# Designing a minibinder against KhpA

The target is the RNA-binding protein KhpA from Bacillota.

Target sequence: MNEPVPSGARALLVLLLSNLVDHPDAVRVLEQERSGAVIFRVSVHPEDVGKVVGRGGRIVKAIRNLVRAAASQEGRRAMVEVGSP

Starting binder sequence: SKEAIDLLISTLKYIDEDTGDVQVLLILIVISRQKDEKDFKKSSKKAISVVKSLDKKTKKIVKKALKKVEKNYGKELKSKRAKKLIKDLIKVLN

In silico complex, binder last:
């Protein structure tokens, strides 16, 4: 039985979100592969959206950059989409 | 997970001037909030080691980011662990 081992980039994304939100149990990260890239589709509790986005979108911008850098170290291209899964 | 934390620390090599302060903030939060003191010390040593290995240009960006974090995110980093790690990182950055 193959149980998927989370990619480092996915684990990093979950780590960051869990440390930012008040409702970590509501964090969902769906991973979708498309054309040689991975898309991480993120949803969080509505009360936590502001915490993930941050003022001027600066926190979510940093999260995208970090996840992209982490995925690159594993030879992957990654995108982060925040919204409804 | 310890692997995710090490990966996060390694992203310091790719720090940019635009979001570098938020990146450093997130690294400090994650390291300082680890339950086990041994894990905190291990991650702190790793962060210091990575920063020491950076080229001169990247070190300048990290130093500027740390100063912004101290100035603008003091509330998020009140803990003695966070303050000690910031101090140790600044020390190796001169």

All structures here are computed, and the binding effects estimated from them have not been tested in the laboratory.

## Design 1: Leu8Phe, Gln23Ala, Leu26Ile

Binder Leu8, in helix 1, touches target Leu12, Leu16 and Leu66. In binder helix 2, Gln23 meets target Leu66, and Leu26 meets target Leu16 and Leu20. Predicted binding is reduced, so the starting binder remains the running best.

Phe8 and Ala23 keep their partners, but Ile26 loses target Leu16. A poorer hydrophobic fit is plausible, though no single swap can be blamed.

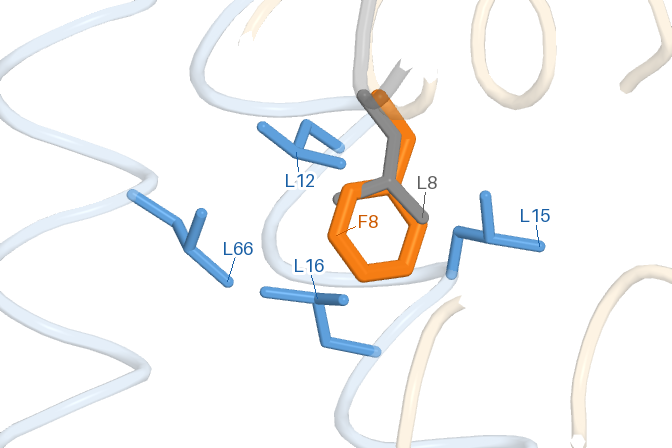
Leu8Phe beside target Leu12, Leu16 and Leu66, with the old side chain gray, the new one orange and target residues blue. Dashes in these pictures mark polar contacts in a single prediction; the discussion ignores those that don't recur across predictions.

## Design 2: Leu8Pro, Asp21Asn

Binder Leu8 sits against three target leucines, while Asp21 in helix 2 forms a salt bridge with target Arg58. The swaps are predicted to impair binding severely.

Pro8 touches target Leu12 and Leu15 but misses Leu16 and Leu66, and Asn21 makes no lasting contact. Proline lacks a backbone amide hydrogen, so it may also distort helix 1.

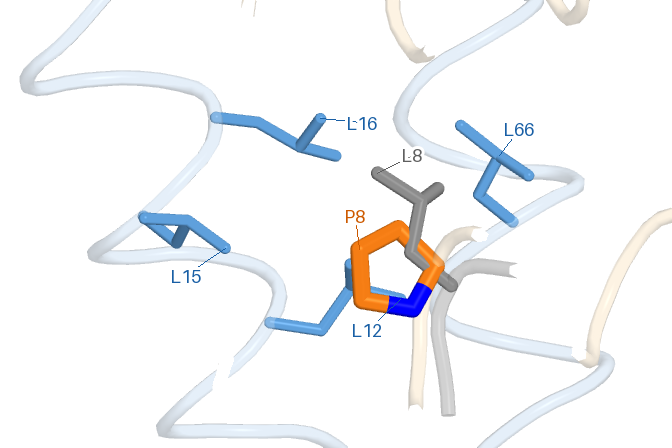
Leu8Pro with target Leu12, Leu15, Leu16 and Leu66.

## Design 3: Val22Tyr, Leu26Lys

In helix 2, binder Val22 rests against target Ile59 and Ala62, and Leu26 against target Leu16 and Leu20. Predicted binding is greatly reduced.

Tyr22 adds target Leu66, but Lys26 retains only target Leu16. Placing a charge among hydrophobic residues is probably costly, and tyrosine may crowd the site.

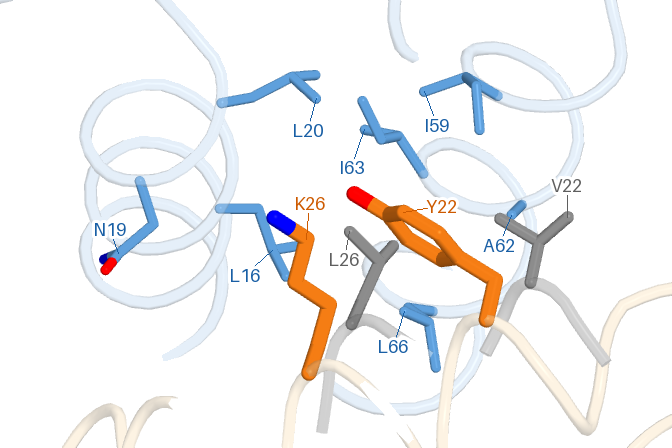
Val22Tyr and Leu26Lys near target Leu16, Leu20, Ile59, Ala62 and Leu66.

## Design 4: Thr19Val, Arg33Asn

Binder loop residue Thr19 touches target Lys61 and Ala62 and hydrogen-bonds to Asn65. Binder Arg33, in helix 2, hydrogen-bonds to the backbone of target Asn19. Predicted binding is improved, and both swaps enter the running best.

Val19 trades the hydrogen bond for contact with target Arg58, Asn33 hydrogen-bonds to target Asn19, and binder Leu26 shifts from target Leu16 to Leu66. Valine may suit the nonpolar stems of arginine and lysine, although either swap could supply the gain.

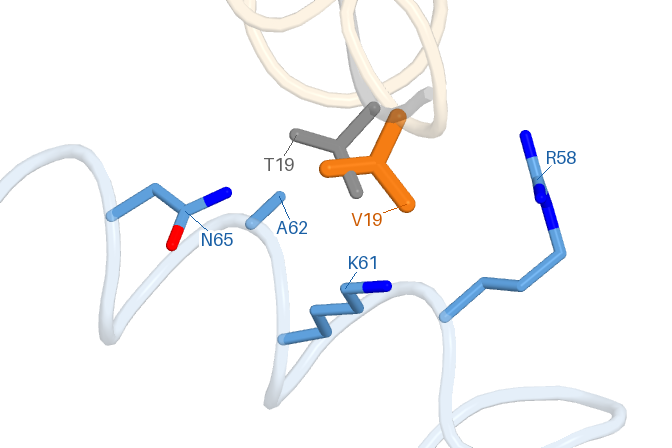
Thr19Val among target Arg58, Lys61, Ala62 and Asn65.

## Design 5: Ile5Val, Ser10Asp, Leu26Lys

In helix 1, binder Ile5 grazes target Leu15, and Ser10 hydrogen-bonds to target Gln73. Binder Leu26 lies against target Leu20 and Leu66. This combination is predicted to impair binding.

Val5 stays peripheral, Asp10 loses the hydrogen bond, and Lys26 exchanges both leucines for target Ile59. Charge at position 26 is again a likely liability.

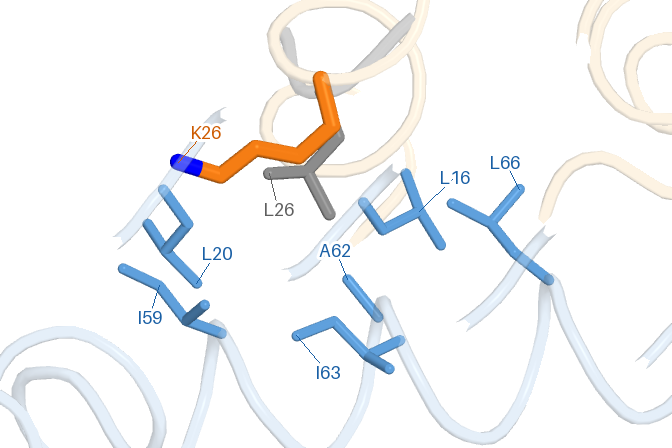
Leu26Lys with target Leu20, Ile59 and Leu66.

## Design 6: Leu8Thr, Val30Phe

Binder Leu8 contacts target Leu12, Leu16 and Leu66, while Val30 in helix 2 contacts target Leu15 and Asn19. Predicted binding is sharply reduced.

Phe30 adds target Leu16, but Thr8 reaches only target Leu12. The small, polar threonine probably leaves the leucine patch poorly covered.

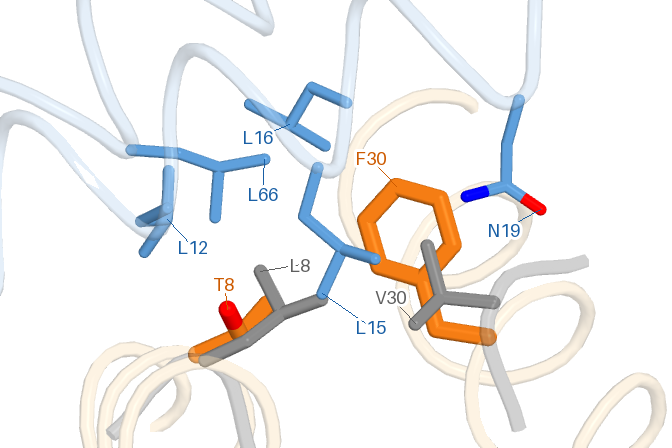
Val30Phe and Leu8Thr beside target Leu12, Leu15, Leu16, Asn19 and Leu66.

## Design 7: Asp18Pro, Asn33Asp

Binder loop residue Asp18 forms salt bridges with target Arg58 and Lys61, plus a backbone hydrogen bond to Arg58. Binder Asn33 hydrogen-bonds to target Asn19. Predicted binding is essentially unchanged, and neither swap is kept.

Pro18 only brushes target Arg58, as Asp33 does target Asn19. The lost bonds may be worth little in competition with water, or a new hydrogen bond from binder Gln23 to target Asn65 may compensate.

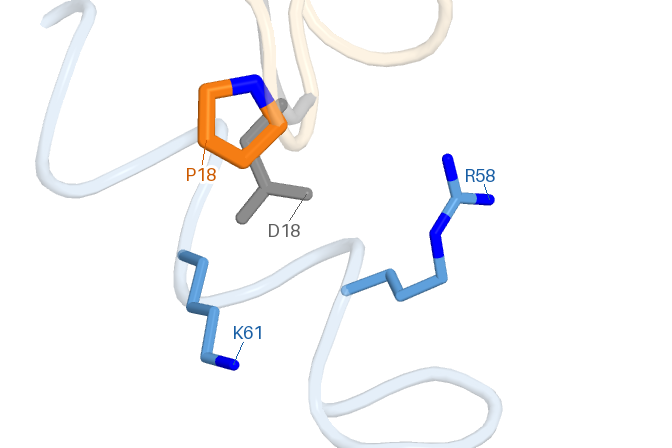
Asp18Pro near target Arg58 and Lys61.

## Design 8: Ala4Asp, Asp18Glu

Binder Ala4, in helix 1, touches target Ala11, and Asp18 pairs with target Arg58 and Lys61. The swaps leave predicted binding about the same, so the running best stands.

Asp4 lightly contacts target Ala11 and Leu15. Glu18 keeps the backbone hydrogen bond but forms a salt bridge only with target Lys61. Both positions appear tolerant.

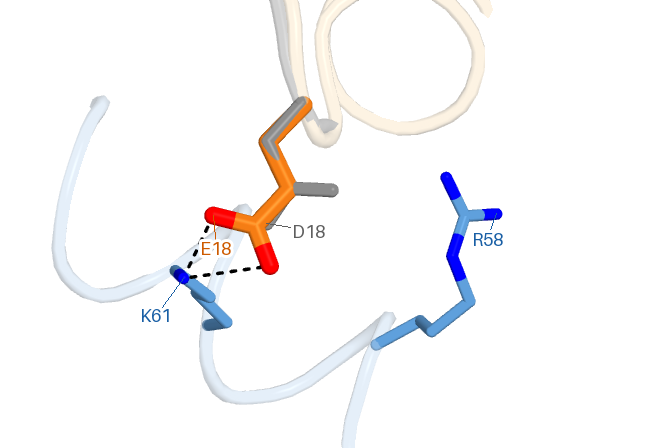
Asp18Glu with target Arg58 and Lys61.

## Design 9: Asp18Met, Val22Ala, Leu26Ala

Binder Asp18 holds its two salt bridges, Val22 touches target Arg58, Ile59 and Ala62, and binder Leu26 touches target Leu20 and Leu66. Here predicted binding is greatly reduced.

Met18 loses the bridges, Ala22 loses target Ala62, and Ala26 only skims target Leu16 and Leu66. Since position 18 tolerates other swaps, the thinner packing along helix 2 is the likelier cause.

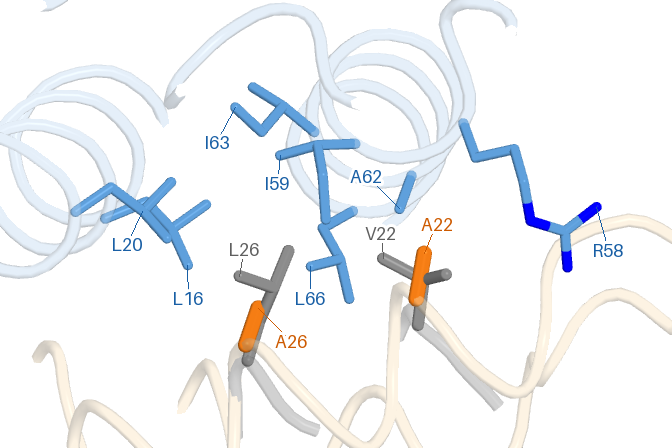
Val22Ala and Leu26Ala facing target Leu16, Leu20, Ile59, Ala62 and Leu66.

## Design 10: Leu7Ile, Val22Ile

Binder Leu7, in helix 1, contacts target Gly8, Leu12 and Ala70. Binder Val22 contacts target Arg58, Ile59 and Ala62. Predicted binding is effectively unchanged, and the swaps are set aside.

Ile7 loses target Leu12, while Ile22 keeps all three partners. These conservative swaps probably preserve enough of the packing.

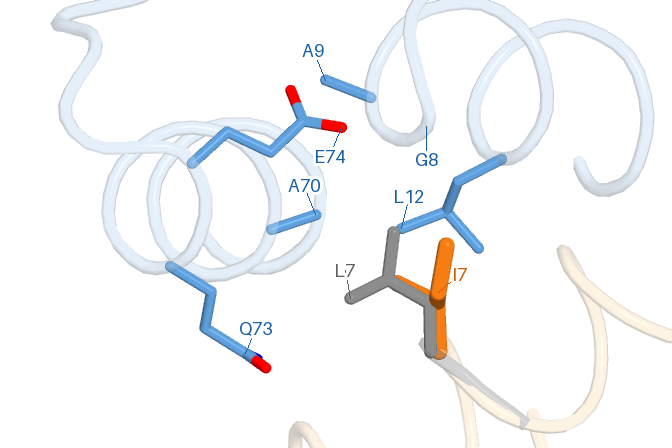
Leu7Ile near target Gly8, Leu12 and Ala70.

## Design 11: Leu7Val, Leu26Phe

Binder Leu7 covers target Gly8, Leu12 and Ala70, and binder Leu26 covers target Leu20 and Leu66. With predicted binding about level, the running best stays.

Val7 touches its partners only faintly, whereas Phe26 reaches target Leu16, Leu20, Ile59 and Ile63. Position 26 seems to accept a large hydrophobic ring, though a gain there could mask a loss at position 7.

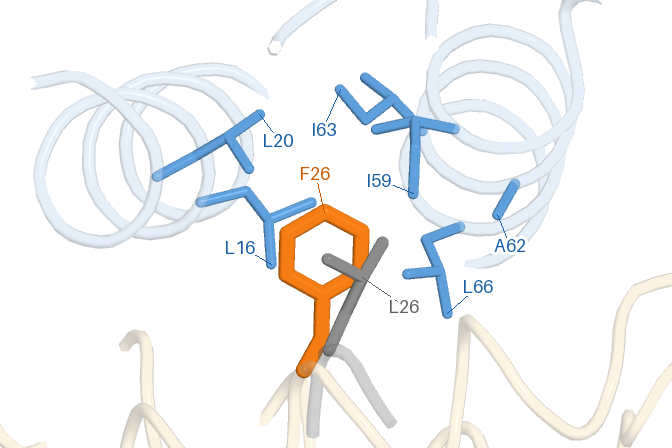
Leu26Phe among target Leu16, Leu20, Ile59 and Ile63.

## Design 12: Gln23Val, Asn33Leu

Binder Gln23 lies against target Ala62 and Leu66, and Asn33 hydrogen-bonds to target Asn19. The pair is predicted to impair binding.

Both new residues keep those neighbors, but Leu33's side chain cannot hydrogen-bond, and binder Asp18 loses its bridge to target Arg58. Similar losses are tolerated in design 7, so the contacts explain little. Valine's modest helix propensity may contribute.

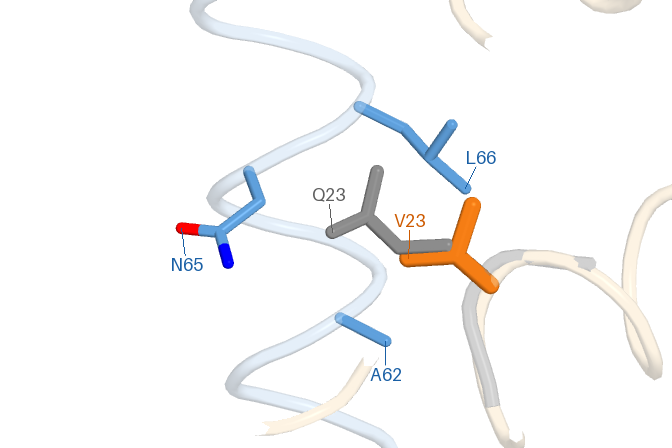
Gln23Val beside target Ala62, Asn65 and Leu66.

## Design 13: Asp16Asn, Gln23Phe, Asn33Thr

Binder loop residue Asp16 grazes target Asn65, Gln23 meets target Ala62 and Leu66, and Asn33 bonds to target Asn19. Predicted binding is roughly unchanged, and nothing carries forward.

Asn16 remains marginal, Phe23 contacts target Asn65 and Leu66, and Thr33 preserves the hydrogen bond. Each replacement may do much the same job as its predecessor.

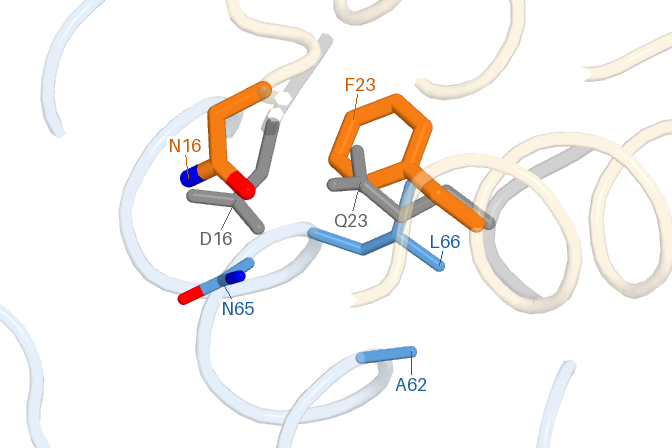
Gln23Phe and Asp16Asn with target Ala62, Asn65 and Leu66.

## Design 14: Val22Ala, Ile29Lys

Binder Val22 sits against target Arg58, Ile59 and Ala62, while Ile29, further along helix 2, brushes target Asn19. The swaps are predicted to improve binding, and both join the running best.

Ala22 touches the same partners only lightly, and Lys29 grazes target Asn19 and Leu20. However, binder Leu26 gains target Ala62 and Ile63, and binder Val30 gains target Leu16. A smaller residue 22 may let helix 2 settle closer, provided a large residue 26 is there to benefit, which design 9 lacks. Lys29 could also contribute.

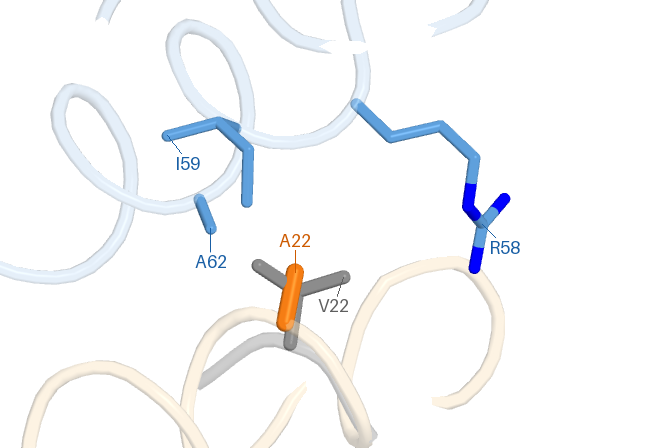
Val22Ala near target Arg58, Ile59 and Ala62.

## Design 15: Leu12Phe, Gln23Glu, Leu25Phe

Binder Leu12, in helix 1, has no persistent target contact. In helix 2, Gln23 touches target Ala62 and Leu66, and Leu25 just reaches target Ile59. Predicted binding is improved, and all three swaps carry forward.

Glu23 keeps its packing and adds a hydrogen bond to target Asn65, while Phe25 lies against target Leu20 and Ile59. Either could explain the gain. Phe12 still has no stable target partner, so any effect it has is probably indirect.

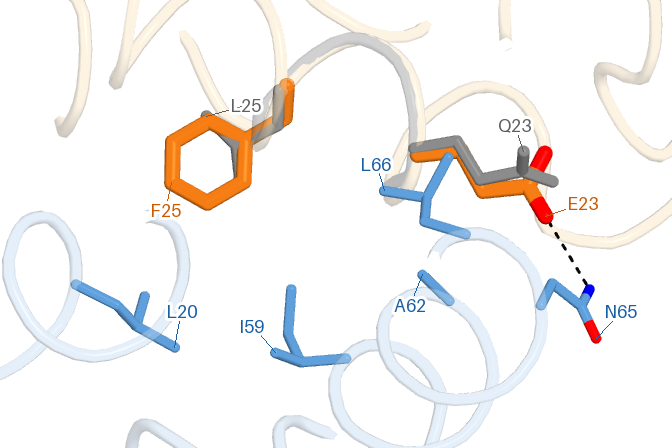
Gln23Glu and Leu25Phe with target Leu20, Ile59, Ala62, Asn65 and Leu66.

## Design 16: Ser10Lys, Phe25Tyr

Binder Ser10 hydrogen-bonds to target Gln73, and Phe25 contacts target Leu20 and Ile59. Predicted binding is about the same, so neither swap is retained.

Lys10 only skims target Gln73, Tyr25 loses target Leu20, and binder Thr11 regains target Ala69. The lost contacts may be minor, or offset by the recovered one.

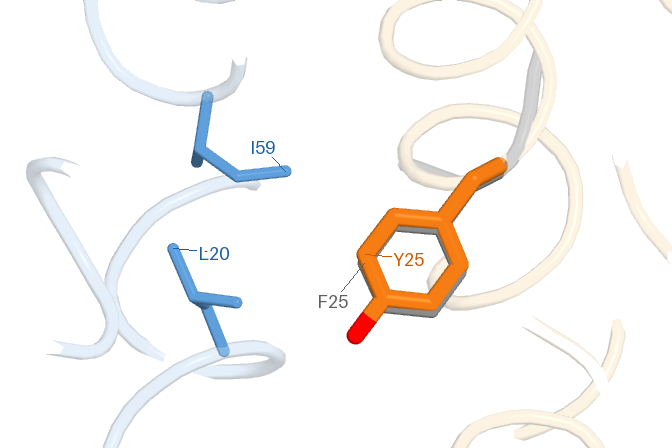
Phe25Tyr beside target Leu20 and Ile59.

## What KhpA wants from a binder

Design 15 is the overall best, with a confidently modeled interface and predicted binding greatly improved over the start. It carries Leu12Phe, Thr19Val, Val22Ala, Gln23Glu, Leu25Phe, Ile29Lys and Arg33Asn.

Final binder sequence: SKEAIDLLISTFKYIDEDVGDAEVFLILKVISNQKDEKDFKKSSKKAISVVKSLDKKTKKIVKKALKKVEKNYGKELKSKRAKKLIKDLIKVLN

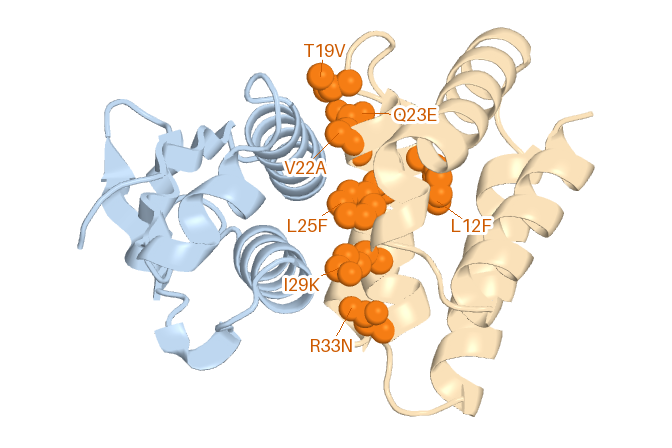
The final complex, with the target pale blue, the binder pale orange and side chains that differ from the start as orange spheres.

The predictions favor a hydrophobic center built on two binder leucines: Leu8 against target Leu12 and Leu16, and Leu26 against target Leu20, Ala62, Ile63 and Leu66. Binder Leu7, Phe25 and Val30 extend this surface, and phenylalanine appears acceptable at 26.

Around that center, they favor valine at binder position 19, alanine at 22 when 26 stays large, glutamate at 23 reaching target Asn65, and a small polar residue at 33 beside target Asn19. Binder Asp18 and Asp21 complement target Arg58, although Asp18 appears replaceable.

The predictions argue against proline, threonine and perhaps phenylalanine at binder position 8, and against lysine or alanine at 26. Tyrosine at 22, alanine or valine at 23 and isoleucine at 26 are also suspect. Because every design combines swaps, each of these single-position preferences remains an inference.